The target is a DUF2513 domain-containing protein from Oscillospiraceae, possibly a single domain of the full protein. Its binding site is a patch of strands and loops where two phenylalanines lie among several arginines.

Target sequence: MKLNPDCIRDILMECEDKCAPYKNTVFRFQEQFIRGENKYSWDETIYHLKQCEMNGFFSRISHDFAGAYRVIDITPKAHEFLANIRNDNVWIKTKDMASKVGSFSLDVLKSCASAVISGIIKSRFGI

The starting design is a helical minibinder of 80 residues: SSEEEKAEVEKQHIKITAKRIKAKARKMRKGEPTKEELDNFVDAAGALLKRAKKFEEDPEIRKIYKELMKLYKEFKKMQQ

A model of the two together, with the target as the first chain:
Amino acid sequence: MKLNPDCIRDILMECEDKCAPYKNTVFRFQEQFIRGENKYSWDETIYHLKQCEMNGFFSRISHDFAGAYRVIDITPKAHEFLANIRNDNVWIKTKDMASKVGSFSLDVLKSCASAVISGIIKSRFGI
Amino acid sequence: SSEEEKAEVEKQHIKITAKRIKAKARKMRKGEPTKEELDNFVDAAGALLKRAKKFEEDPEIRKIYKELMKLYKEFKKMQQ
């Protein structure tokens, strides 16, 4: 399955909304999550949950006895990533730049987001 | 049809998940569950109850619903 960076962002934002002390984010079989409503199949959701885990975005994720995926919290790495790409305009430009580079890897997306933000600062402040 | 196939997949998953929940309940009764185990059980049982209610016309699913409700109430009390 091809990596969909929008699914990664939506999953991380869902977890940011829901994860708290004594609360986790739960992804259940064939249930749409709020930020992914009408966007992703269950297979696409579990694929990108595993991609988030592999990229160090989750402090802990478990596949429980009932088949649900439970995200305990997101990492400082994930929070840093979200801080850069939460804005839709930044995100659109970030994805466009990453596409031209030919990679949607986390490292490339982070570098592109930083470059997009720097360009906005330069444009607004003439630096 | 595609709708009938989706409903059948959902019913089969409800049945399988109910078996797993019952097995987990038996295990938890024999030991002292952690707070995390108890919370996850109550959440999973509650979620399956909602799914099963959509198929009340199916006698097997209706039986599962009644059994799950008993387990849910039992472990909900332990959660307090």

All structures and binding outcomes described here are computed, not measured.

The binder meets the site with two helices. R20, I21 and K24 of helix 1 and F41 and A44 of helix 2 gather around target F65, a loop residue. Helix 2 also supplies salt bridges, from E36 to target R60 and from D43 to target R28 and R70. Every change is in the binder, and each candidate is made from, and compared with, the best design so far.

## Candidate 1: K24E, F41E, A44S

K24E, F41E and A44S put two acids and a hydroxyl at three positions that rest against target F65. Together they are expected to hurt badly, and they are dropped. The model finds no reliable placement for the binder. Surrounding a phenyl ring with groups that prefer water is a plausible cause, though no single change can be blamed.

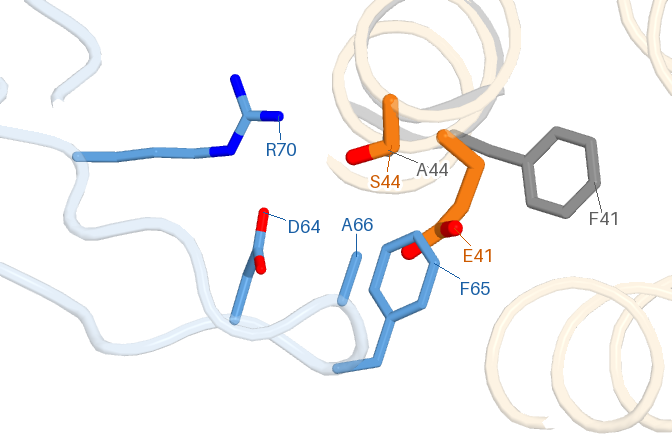
A44S and F41E, overlaid on the earlier pose near target D64, F65, A66 and R70, with old side chains gray, new ones orange and target residues blue. Each close-up shows one of several predicted models, with close polar atoms joined by dashes; the text counts only contacts that most of the models share.

## Candidate 2: N40I, I61L

N40I replaces a helix 2 asparagine that lies against target R70 and makes a backbone hydrogen bond with it. I61L, in helix 3, alters a residue with no lasting target contact. By the model, this candidate is more likely to bind, and it becomes the best design so far. I40 loses the hydrogen bond but touches target D64, F65 and R70, while L61 stays out of contact. Broader nonpolar packing is the likelier explanation, although the two changes are not tested separately.

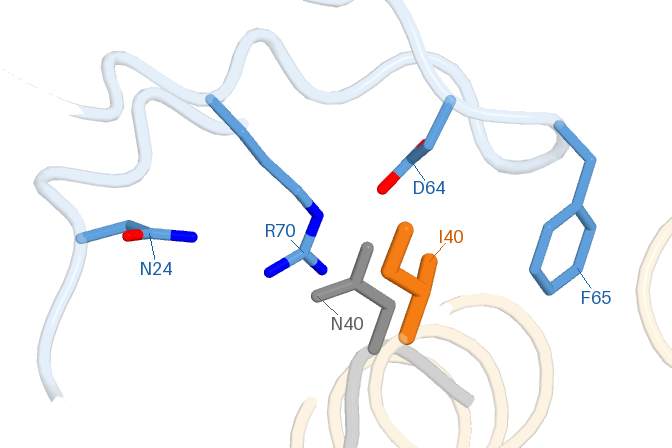
N40I beside target N24, D64, F65 and R70.

## Candidate 3: R20Y, D43E

R20Y puts a ring in place of an arginine that now only grazes target F65, A66 and G67. D43E lengthens the acid bridging target R28 and R70. The pair makes predicted binding far less likely and is not kept. No convincing pose emerges. The salt bridges may need aspartate's shorter reach, or tyrosine may fit poorly against the loop.

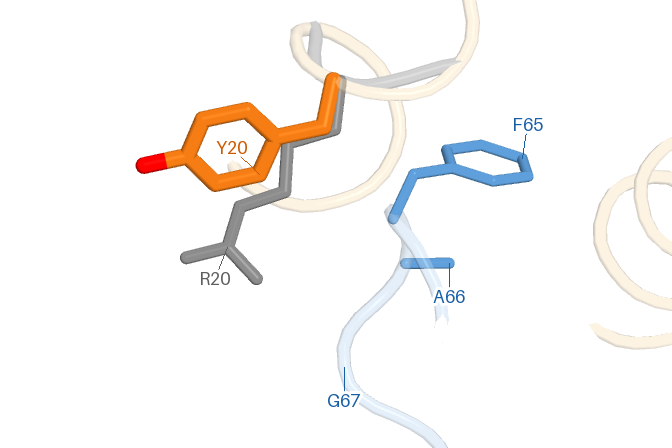
R20Y, overlaid on the earlier pose near target F65, A66 and G67.

## Candidate 4: K24Q, I40E, A47G

K24Q removes a charge beside target F65, I40E adds one against target D64, F65 and R70, and A47G deletes a helix 2 methyl group resting on target R28. The expected effect is about neutral, so the best design so far stands.

Q24 still meets target F65, E40 keeps target R70 but sits near the like charge of D64, and G47 hardly reaches target R28. Meanwhile, binder H13 shifts from target F29 to Q30, and binder R20 gains packing and a backbone hydrogen bond at target A66. Gains on helix 1 may offset losses on helix 2.

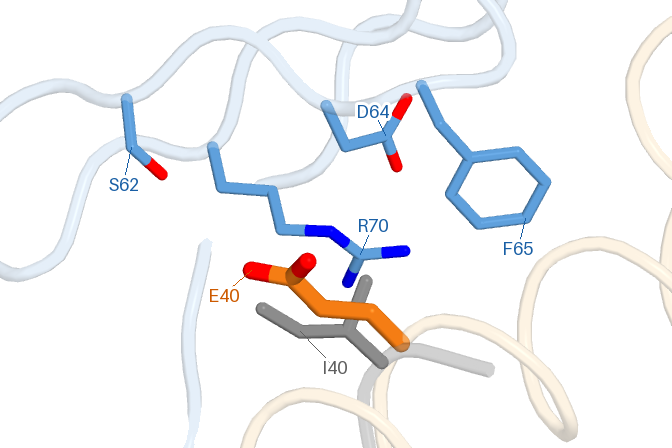
I40E among target S62, D64, F65 and R70.

## Candidate 5: Q12R, I21V, K24E

Q12R, I21V and K24E all fall in helix 1, where Q12 has no regular partner on the target and I21 and K24 lean on target F65. The set is expected to help and is carried forward.

V21 and E24 both keep that contact, and R12 makes no steady one. Binder H13 moves from target F29 to Q30, R20 settles against target A66, and R51 in helix 2 gains a hydrogen bond to the backbone of target F29. A small reseating may explain the benefit. Since K24E is tolerated here, suspicion in candidate 1 shifts toward the other two changes.

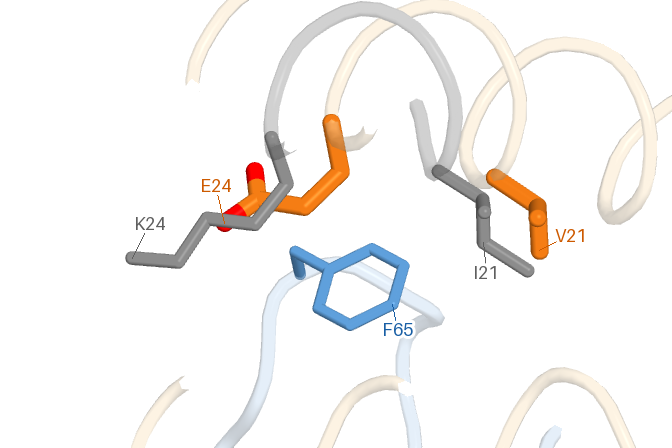
I21V and K24E next to target F65.

## Candidate 6: D43R

D43R reverses the charge of the residue paired with target R28 and R70. Modelled binding becomes much less likely, and aspartate stays. The binder adopts a different pose, with R43 hydrogen bonding to target N84 and the backbone of A83 and lying against target I117. Repulsion among three arginines probably makes the original arrangement untenable.

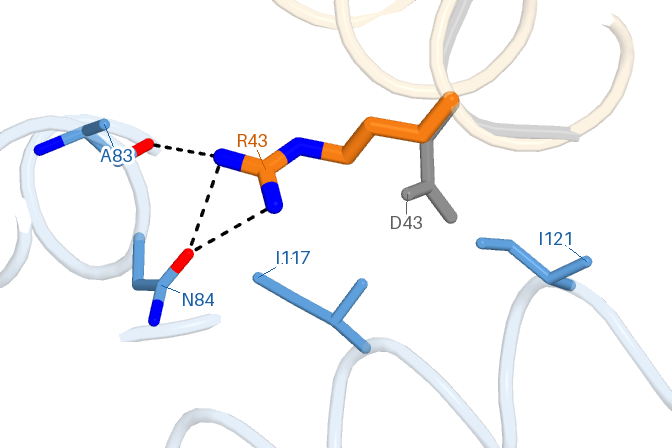
D43R near target A83, N84, I117 and I121, with the old binder overlaid on the new pose.

## Candidate 7: E5A, H13N

In helix 1, E5A removes an acid with no persistent target contact, and H13N replaces the histidine touching target Q30. The model rates this candidate more likely to bind, and both changes are kept. N13 still touches target Q30 and A5 remains uninvolved, so the contacts do not explain the gain. The smaller amide may fit better, or alanine may steady the helix.

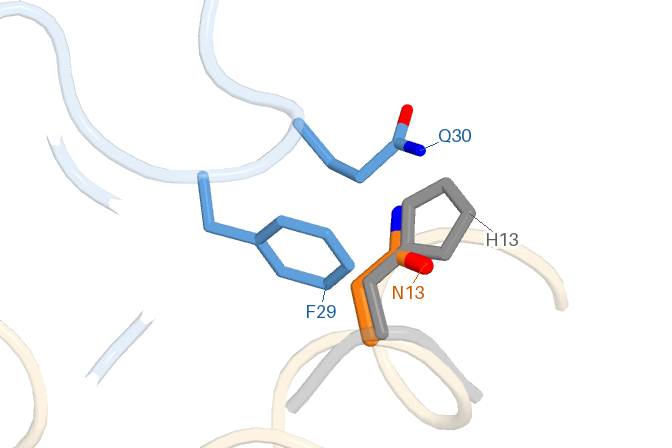
H13N beside target F29 and Q30.

## Candidate 8: V21A, E24S

V21A and E24S shorten two helix 1 side chains that cover target F65. This is expected to hurt considerably, and neither is retained. A21 still reaches the ring, and binder T17 now joins it, but S24 only brushes it. Binder N13 leaves target Q30, R20 loses its hold on target A66, and D43 comes against target R70 and near the like charge of target D64. Less bulk around the ring seems to let the interface slip.

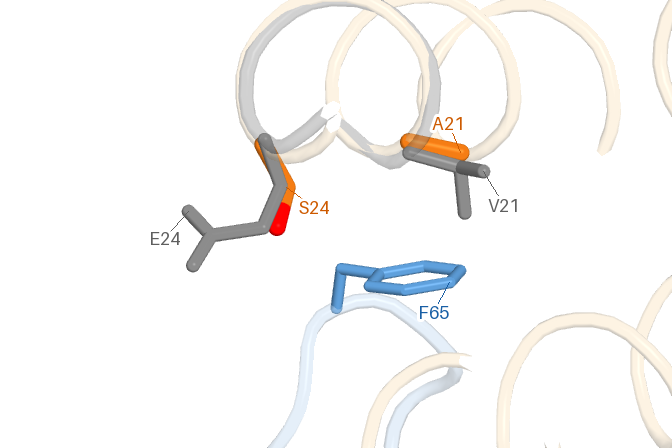
V21A and E24S at target F65, with the old binder overlaid on the new pose.

## Candidate 9: R20F

R20F replaces an arginine that now lies along target F29 and A66 and hydrogen bonds to the latter's backbone. The candidate is far less likely to bind, by the model, and is set aside. It has no dependable pose. Arginine offers a flexible stem and a hydrogen-bonding tip, and a rigid ring probably cannot substitute for them.

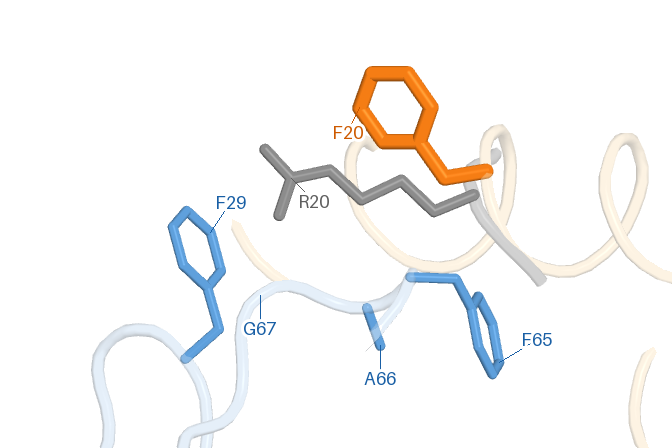
R20F, overlaid on the earlier pose near target F29, F65, A66 and G67.

## Candidate 10: F41Q, A44R

F41Q and A44R place polar side chains at two helix 2 contacts with target F65. They are expected to hurt and are discarded. The pose changes, leaving Q41 without a steady partner and R44 in a salt bridge with target E37. That ion pair apparently does not repay the loss of a nonpolar seat for the ring.

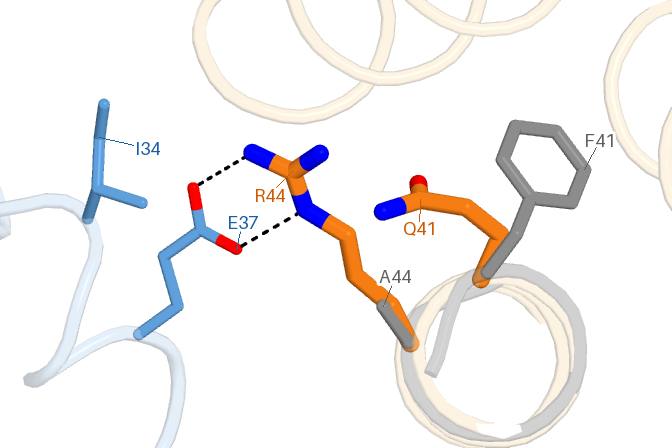
A44R and F41Q with target I34 and E37, the old binder overlaid on the new pose.

## Candidate 11: N13L, R20Y

N13L removes the amide beside target Q30, while R20Y removes the arginine that touches target F29 and bonds to the backbone of A66. The predicted chance of binding falls steeply, so both are rejected. The model cannot place this binder with confidence. Position 20 could account for that, given R20F, which leaves leucine's own effect unknown.

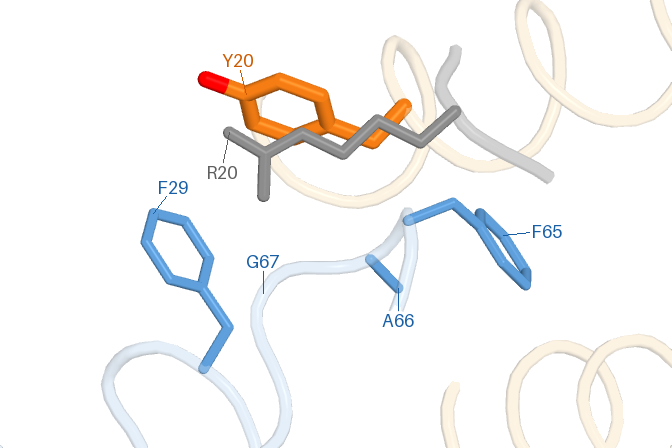
R20Y with target F29, F65, A66 and G67.

## Candidate 12: N13Q

N13Q adds one methylene to the side chain resting on target Q30. It is expected to hurt a great deal, and asparagine remains. Q13 keeps the contact, but binder R51 loses its hydrogen bond to the backbone of target F29. The longer amide may nudge this loop out of position relative to helix 2.

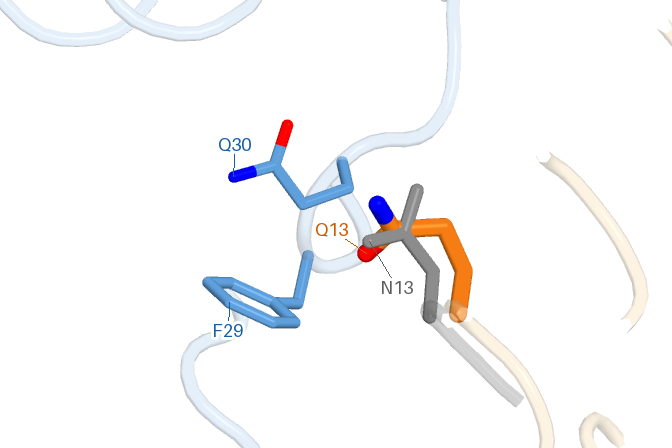
N13Q beside target F29 and Q30.

## Candidate 13: N13S

N13S puts a shorter side chain at the same contact with target Q30. Binding is less likely in the model, and the change is dropped. S13 makes a hydrogen bond to target Q30, yet the bond from binder R51 to target F29 disappears again. With both a longer and a shorter polar residue losing it, asparagine seems to provide a suitable spacing.

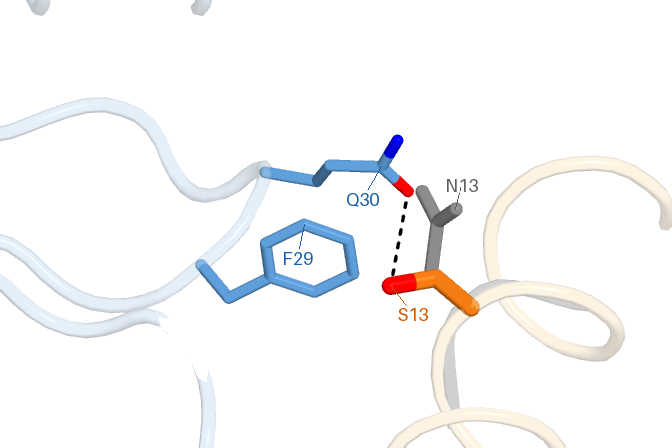
N13S beside target F29 and Q30.

## Candidate 14: T17Y, D43V

T17Y enlarges a helix 1 residue that just skims target F29 and A66, and D43V removes the acid between target R28 and R70. The combination is expected to hurt severely and goes no further. No well-defined pose is found. Valine cannot form the salt bridges, which is a likely cause, and tyrosine may also crowd the interface.

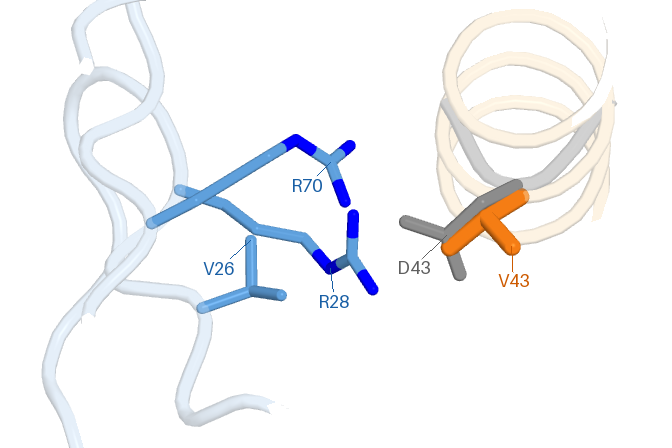
D43V, overlaid on the earlier pose near target V26, R28 and R70.

## Candidate 15: V21Q, A47G

V21Q brings an amide to a contact with target F65, and A47G removes the methyl against target R28. By the model, binding is much less likely, so the best design so far is unchanged. The binder's placement becomes uncertain. Because A47G appeared in the neutral candidate 4, polarity at position 21 is the stronger suspect, though it is not isolated.

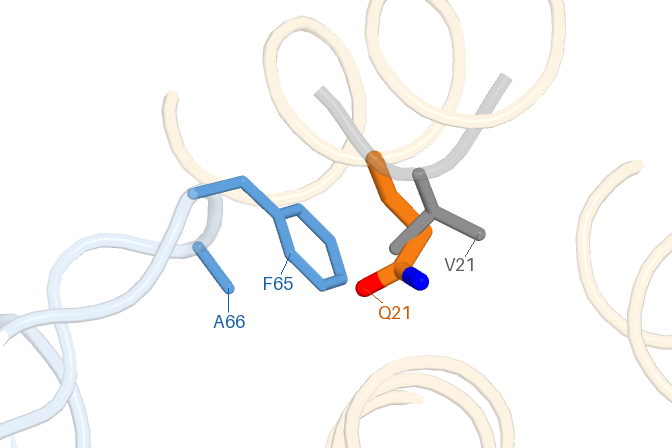
V21Q near target F65 and A66.

## Candidate 16: T17L

T17L replaces the threonine that lightly touches target F29 and A66. This change is expected to help, and it is adopted. L17 now packs against both residues. Leucine probably fills a nonpolar gap that threonine leaves open, and it generally suits a helix better too.

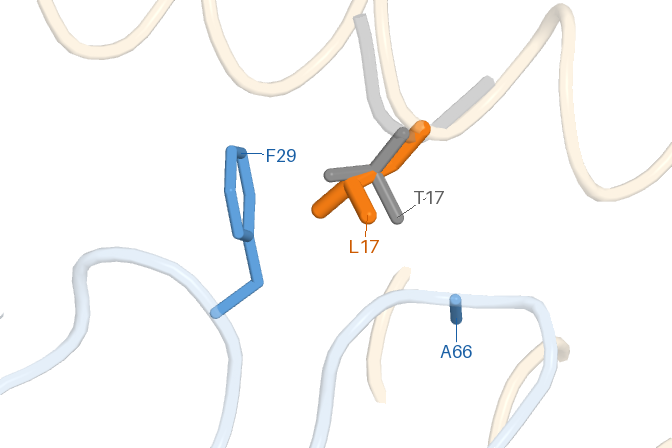
T17L with target F29 and A66.

## Candidate 17: F41Y, A47T

F41Y adds a hydroxyl to the ring against target F65, and A47T enlarges the residue against target R28. The model makes this candidate far less likely to bind, and it is not kept. Both contacts survive and T47 adds a hydrogen bond to target R28, but binder R20 loses its bond to the backbone of target A66. Extra bulk on helix 2 may disturb how helix 1 sits.

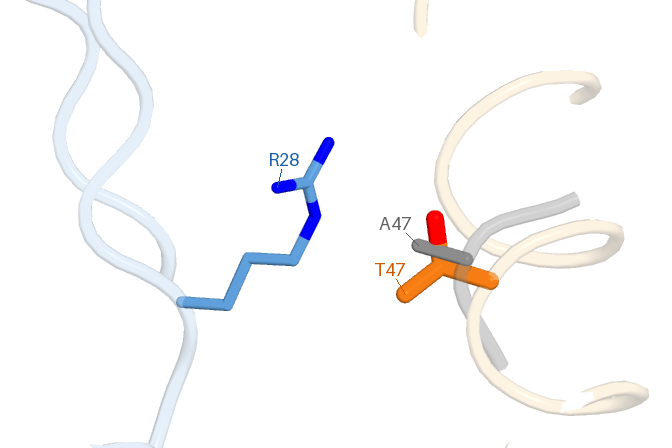
A47T beside target R28.

## The final design

The best design overall is candidate 16: SSEEAKAEVEKRNIKILAKRVKAEARKMRKGEPTKEELDIFVDAAGALLKRAKKFEEDPELRKIYKELMKLYKEFKKMQQ

It carries E5A, Q12R, H13N, T17L, I21V, K24E, N40I and I61L. By the model, it is far more likely to bind than the starting design, and its interface is predicted with confidence.

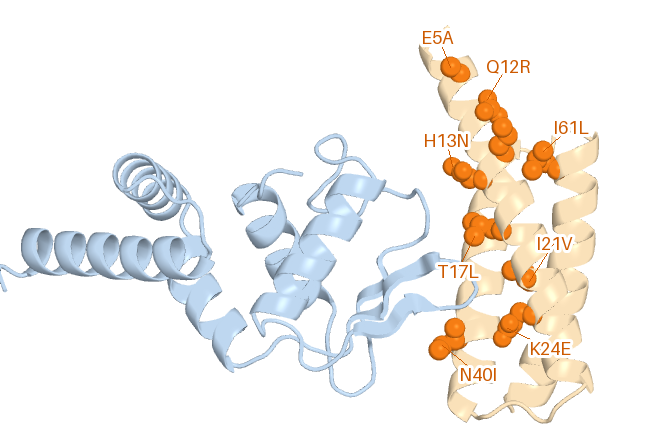
The final complex, with the target pale blue, the binder pale orange and side chains that differ from the start as orange spheres.

## What this target wants

The predictions favor a snug, mostly nonpolar seat for target F65, built from binder V21, I40, F41 and a small A44, with a side chain long enough to reach the ring at position 24. They also favor leucine at binder position 17, spanning target F29 and A66, and alanine at 47 against target R28.

Around this core, the preferred designs keep specific polar contacts. Binder D43 bridges target R28 and R70, R20 bonds to the backbone of target A66, and N13 rests on target Q30. Binder E36 pairs with target R60, and R51 engages target E31 and the backbone of F29, although neither binder position is varied.

The predictions argue against a positive charge at binder position 43, an aromatic ring at 20, and glutamine or serine at 13. Combined changes also warn against trimming 21 and 24 together or making 21, 41 and 44 more polar. A new hydrogen bond or salt bridge is not enough by itself, since several candidates gain one while losing contacts elsewhere and are predicted to be less likely to bind.